The starting design is a 78-residue minibinder that lays one strand alongside a strand of its target and rests a helix on the neighbouring surface. The target is LptC, the periplasmic protein of the LPS export ABC transporter from Mucilaginibacter.

Target sequence: MKPLLFLSVFALILFGCNHGTKHAEANLDELTNHLKPGKHNYLAVFEKDSAKLTLDIGTYGKISGQMSVKYSDTSTVERQATDGTLMKAEFKGDTLRADYSFSSGPSGQNKYVNPVAFLHKGDTLIMGYGRVLNYLGRNYFDPATPIGFEKSKFRFVPVK

Starting design: MLELVREGDNSWRVEVSGLRVEVELDPESRILEISIYDENGEQVAPPTLVEVEDAEELSDADILDYVRKALVSYRLQF

Predicted complex (target, then binder):
Amino acid sequence: MKPLLFLSVFALILFGCNHGTKHAEANLDELTNHLKPGKHNYLAVFEKDSAKLTLDIGTYGKISGQMSVKYSDTSTVERQATDGTLMKAEFKGDTLRADYSFSSGPSGQNKYVNPVAFLHKGDTLIMGYGRVLNYLGRNYFDPATPIGFEKSKFRFVPVK
Amino acid sequence: MLELVREGDNSWRVEVSGLRVEVELDPESRILEISIYDENGEQVAPPTLVEVEDAEELSDADILDYVRKALVSYRLQF
Repeated sequence: MKPLLFLSVFALILFGCNHGTKHAEANLDELTNHLKPGKHNYLAVFEKDSAKLTLDIGTYGKISGQMSVKYSDTSTVERQATDGTLMKAEFKGDTLRADYSFSSGPSGQNKYVNPVAFLHKGDTLIMGYGRVLNYLGRNYFDPATPIGFEKSKFRFVPVK
Repeated sequence: MLELVREGDNSWRVEVSGLRVEVELDPESRILEISIYDENGEQVAPPTLVEVEDAEELSDADILDYVRKALVSYRLQF
């Protein structure tokens, strides 16, 4: 696909005439992440739990994000709310993959990194679920099993 | 507060908020398998697999820490 991206830039200019790095990256963003540059805000609610997701799509295709989750029942979680960042966020096909880095524990002293995946379908992001492997304190999805989306907890819809 | 119950040399259980968490260590592979069941006995998530370095020296506190991490991951996904 590098030739197609280069060809796209090449077709716009003889050499660099479209200031093509910026335009090529914007077109690449549309081809690879299905989201236009800018800020995208989402809300998901499942039963009495909720989550807010913000994605910031840069002009060079870099994806950054923040997610907060609020739990109505704290008996199985360390805090009523988590707040964190999406690291290494990138689309693989229609699925946005990232590492969710967040703080937990009564005073926010516990640091976690959990894998997250979001299927971009229509204008929504459907949060996936899968088998989690833990190695050296880090969680990630087991590559030997598929990530599921059909019974997802959080389905993020766009908000203003 | 999680209450850990030892069920055998390499097995533990935690009951919390209607969930039953079963932890089993395979000492040869050094893998902890953490499974979560609801009040009906149904498994509510794929098991979490943890590779541990010092399987022979796992304390009750270590097991509880892995259980807490698994519950946090479960609640995020389910």

Binder L49 and E51 pair through their backbones with the target stretch from V132 to N134. On the helix, V72 meets target E78 and F102, and R75 forms a salt bridge with target D49. All structures and verdicts on binding here are computed rather than measured. Each design changes the best binder so far, called the reference.

Problem: Would ordering L76F give us a better binder?

Solution: No, a far worse one is predicted. In the reference, this helix leucine rests against target Y100 and M127. With phenylalanine, no reliable complex emerges, perhaps because the rigid ring does not fit there.

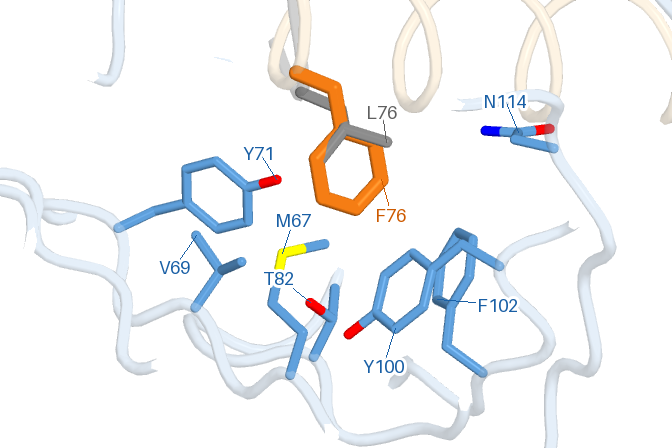
L76F near target M67, Y100 and F102, with the old side chain gray, the new one orange and target residues blue. These views use one predicted model apiece and draw its polar contacts as dashes; only those that persist from model to model count as bonds in the text.

Problem: Does V72Y do anything to binding?

Solution: Yes, it is predicted to strengthen it. Tyrosine keeps valine's partners, reaches target V77, T82 and Y112, and hydrogen-bonds to target S104 and the E78 backbone. A large ring with a polar tip appears to suit this partly aromatic, partly polar site. This becomes the reference.

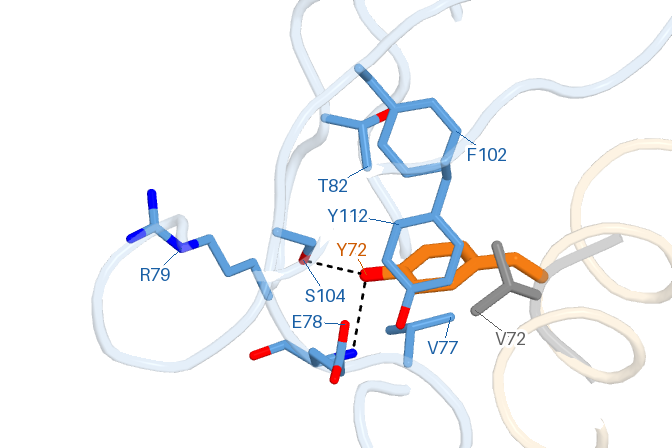
V72Y among target E78, F102, S104 and Y112.

Problem: Is P47L/Y66R/Y72H worse at binding than the reference?

Solution: Yes, it is predicted to be far worse. Loop residue L47 gains backbone pairing with target V132, while helix position 66 still only grazes target N134. Histidine hydrogen-bonds to target E78 but loses T82 and S104. Its shorter reach is a plausible cause, though not isolated.

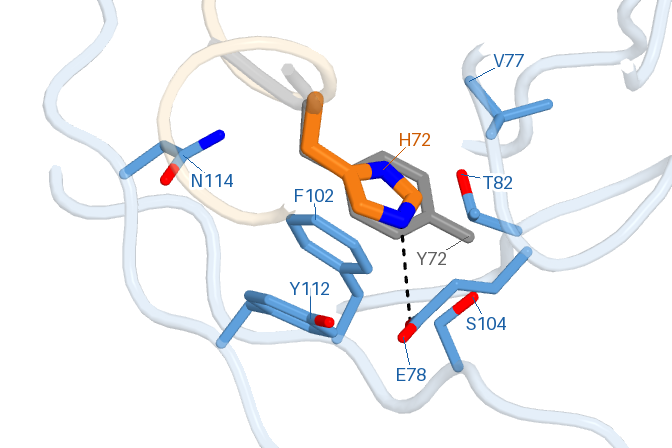
Y72H with target E78, T82 and S104.

Problem: Would E51M/R75N/F78H be an improvement?

Solution: No, modelled binding is weaker. M51 keeps the strand pairing, and terminal H78 still lies against target Y129. The short, neutral N75 gives up the salt bridge to target D49 and the hydrogen bond to the target D73 backbone, which may explain the decline.

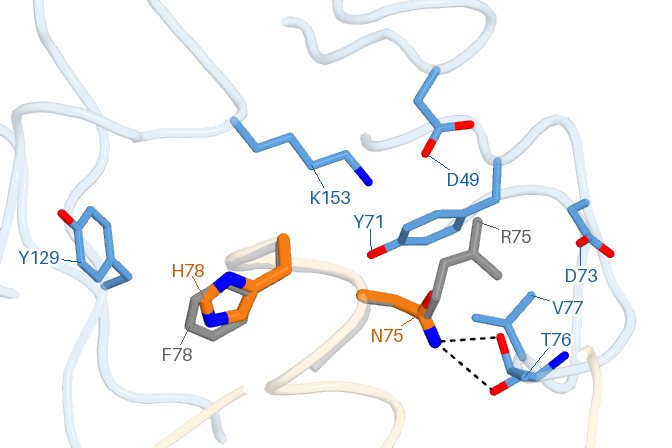
R75N/F78H with target D49, D73 and Y129.

Problem: Does L49Y/K69L/Y72R/R75Q affect binding?

Solution: Yes, it is predicted to weaken it sharply, leaving no dependable placement to inspect. The changes replace a strand leucine lying on target L133, a helix lysine lying on target Y112, and both Y72 and R75. Blame cannot be divided among them.

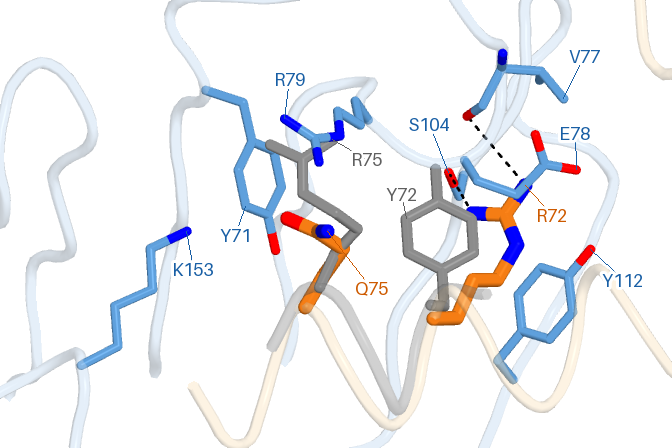
Y72R/R75Q near target Y71, E78 and Y112.

Problem: Is S17D/K69W/Q77E a poorer binder than the reference?

Solution: Yes, much poorer by prediction, and its position on the target is uncertain. In the reference, loop residue S17 hydrogen-bonds to target S75, and helix residue Q77 to the target G130 backbone. The two new charges or the bulky tryptophan could be responsible.

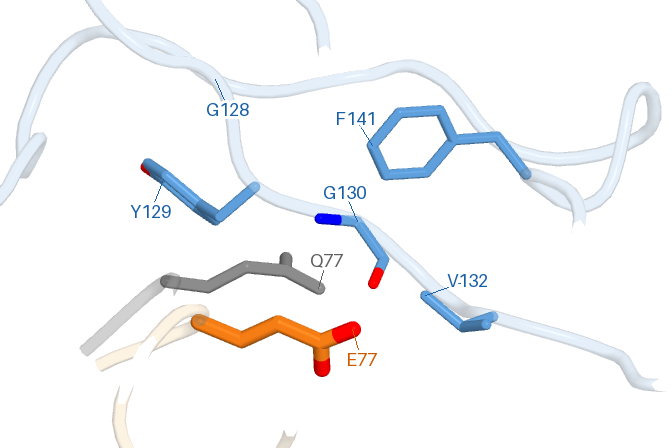
Q77E beside target Y129 and G130.

Problem: Would ordering P46Y/V50L/L71I/S73H give us a better binder?

Solution: No, a much worse one is expected. Loop residue Y46 spreads beyond target R131 to Y129, G130 and T145, and helix residue H73 hydrogen-bonds to target N114. L50 and I71 keep their partners. However, binder E51 loses its backbone pairing with target N134, so the added bulk may disturb the strand.

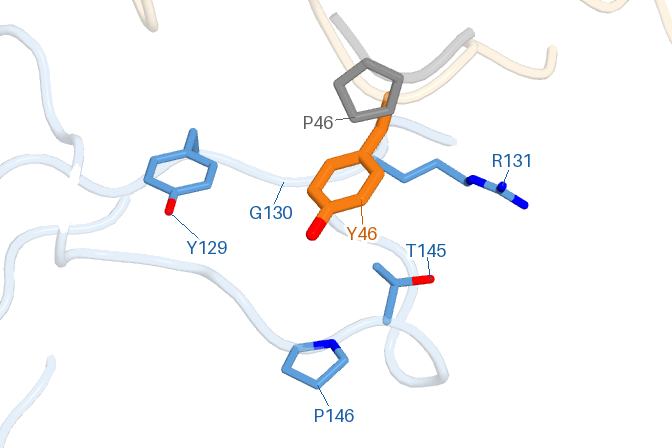
P46Y with target Y129, R131 and T145.

Problem: Does E51D/E53D/K69R/F78K make any difference?

Solution: Yes, predicted binding falls steeply. D51 keeps the strand pairing, and R69 adds a hydrogen bond to the target K111 backbone. But loop residue D53 loses a faint contact with target L136, and K78 only brushes target Y129. Losing the terminal ring may matter.

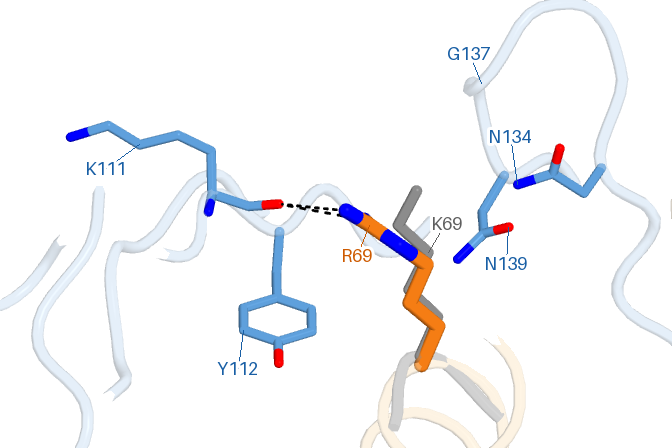
K69R beside target K111 and Y112.

Problem: Is L49I/R75K/F78I worse than the reference?

Solution: Yes, far worse in the computation. I49 keeps its backbone pairing, and I78 still meets target Y129. K75, although positive, loses the salt bridge to target D49 and the hydrogen bonds to target D73 and T76. Arginine's length and branched tip may count as much as its charge.

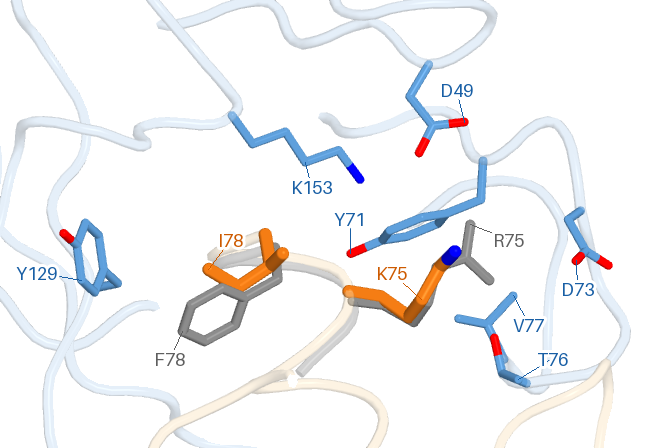
R75K/F78I with target D49, T76 and Y129.

Problem: Would L49P/E51F/K69Q serve us better?

Solution: Yes, a better binder is predicted. Proline, having no backbone NH, loses the pairing with target V132, but it keeps N134 and rests on target R131 and L133. F51 lies against target Y135 and extends the pairing to L136, while Q69 adds a hydrogen bond to target N139. All three carry forward and share the credit.

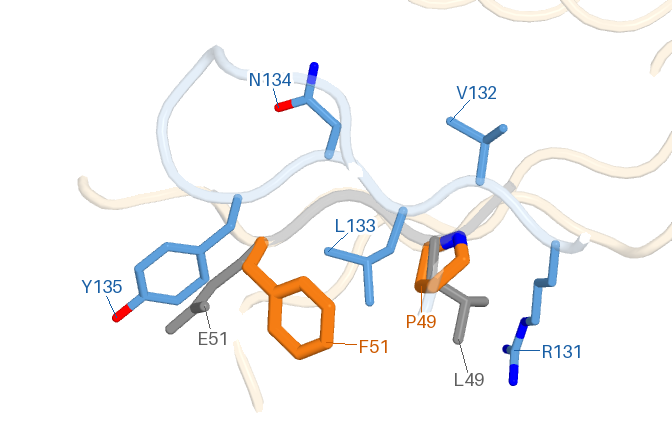
L49P/E51F along the target strand from R131 to Y135.

Problem: Does L19W/V52A/Y72K alter binding?

Solution: Yes, a large loss is predicted, with no trustworthy binding arrangement. In the reference, strand residue L19 and loop residue V52 only skim target T76 and L136, respectively. Removing the well-connected Y72 ring is the natural suspect, though the large new tryptophan could contribute.

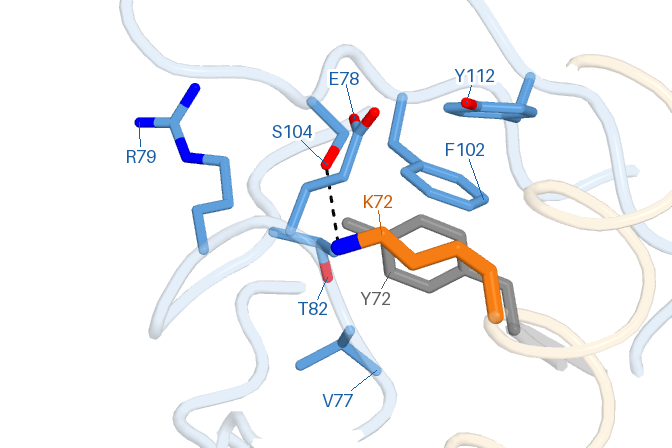
Y72K among target T82, F102, S104 and Y112.

Problem: Is S29T/N40K/V52L/F78Y worse at binding than the reference?

Solution: No, it is predicted to be better, and becomes the reference. Loop positions 29 and 40 make no lasting target contact, L52 still only grazes target L136, and Y78 rests on target Y129 as phenylalanine did. Binder E53 now settles against L136, but the contacts do not clearly explain the gain.

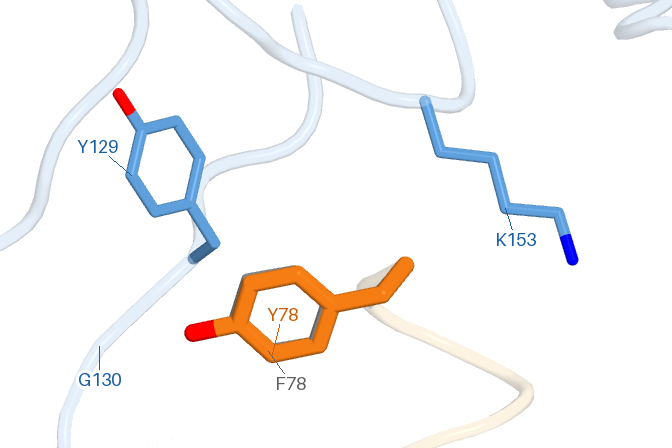
F78Y beside target Y129 and K153.

Problem: Would ordering V50L/F51Y/Q69V/Y72M give us a better binder?

Solution: No, a far weaker one is predicted. L50 stays on target N134, but Y51 loses target L133, and V69 cannot hydrogen-bond to target N139. M72 retains only target F102 and Y112, without tyrosine's hydrogen bonds. These losses probably add up.

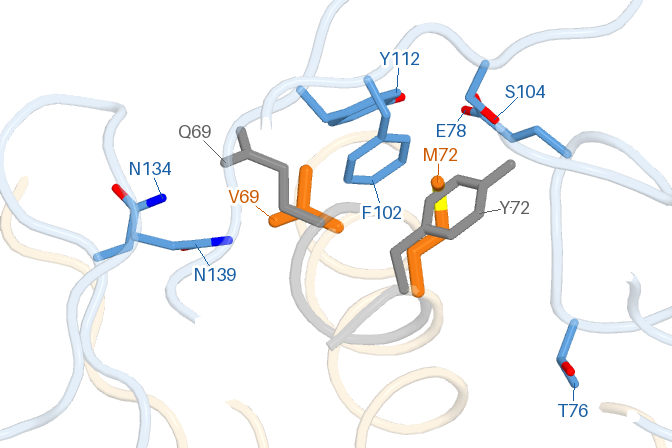
Y72M/Q69V with target F102, Y112 and N139.

Problem: Does S17L do anything to binding at all?

Solution: Not really, it is predicted to be about neutral. Leucine trades a hydrogen bond to target S75 for nonpolar contact with the same residue, suggesting that this bond is dispensable. The reference keeps serine.

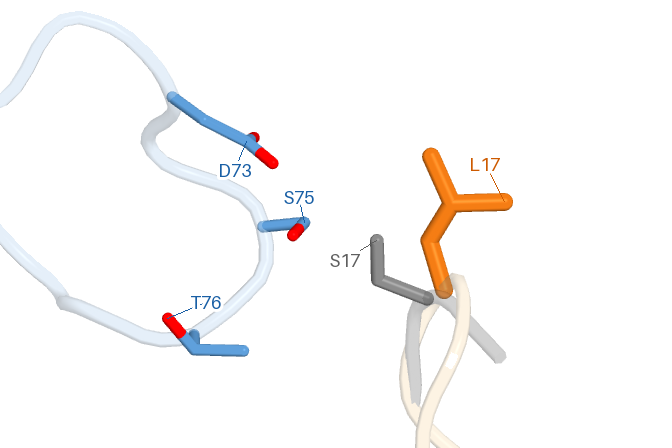
S17L beside target S75 and T76.

Problem: Is V50I/F51H/Q69L a weaker binder than the reference?

Solution: Yes, much weaker as modelled. I50 stays on target N134, but H51 loses contact with target L133 and pairing with L136. L69 touches target N139 without hydrogen-bonding, and binder Y72 loses its bond to the target E78 backbone. Both strand and helix seem less well secured.

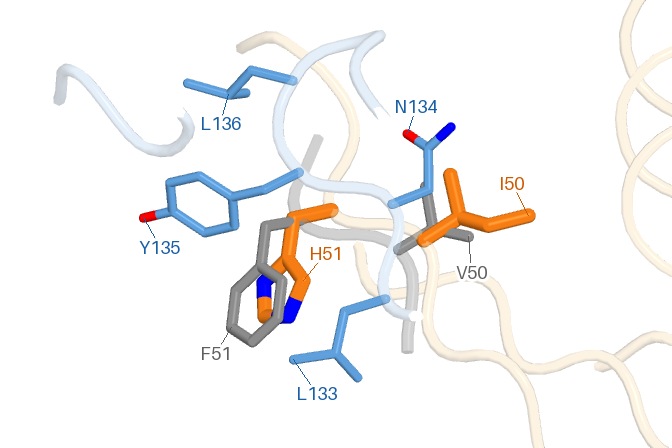
F51H/V50I along the target strand from L133 to L136.

Problem: Would P46S/L52M/E53Y/Q77R improve on the reference?

Solution: No, it is expected to bind less well. The three loop changes keep much the same contacts with target R131 and L136. R77 loses the hydrogen bond to the target G130 backbone, and binder Y78 slips off target Y129, so a loosened helix end may be the cost.

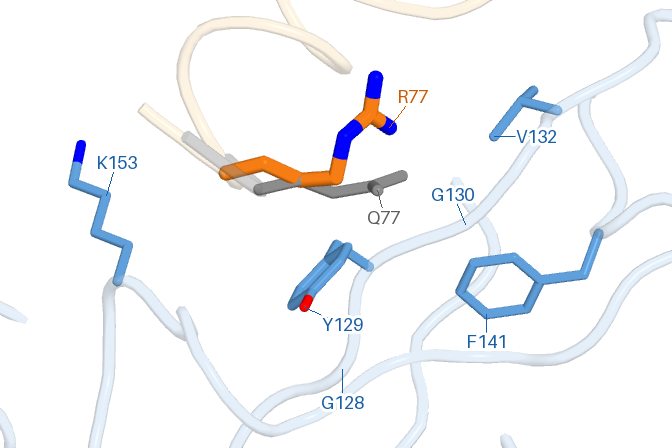
Q77R beside target Y129 and G130.

The best design combines V72Y, L49P/E51F/K69Q and S29T/N40K/V52L/F78Y. It is predicted to bind far better than the start, with a confidently modelled interface.

Best design: MLELVREGDNSWRVEVSGLRVEVELDPETRILEISIYDEKGEQVAPPTPVFLEDAEELSDADILDYVRQALYSYRLQY

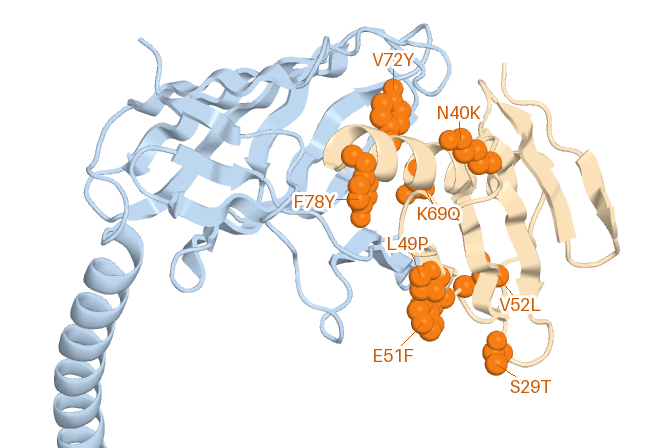
The whole final complex, with the target pale blue, the binder pale orange and side chains that differ from the start as orange spheres.

For this target, the predictions favor a paired strand beside a well-anchored helix. The clearest preference is tyrosine at binder position 72, lying against target F102 and Y112 and hydrogen-bonding to S104 and the E78 backbone. They also favor arginine at 75 for target D49 and leucine at 76 against target M127.

With support only from combined changes, they favor P49 and F51 along target R131 to L136, glutamines at 69 and 77 for target N139 and G130, and an aromatic ring at 78 against target Y129. Binder position 17 accepts serine or leucine.

The predictions argue against phenylalanine at 76 and against disturbing the strand pairing with target N134. Every design that replaces Y72 or R75 also fares worse, although each carries other changes too.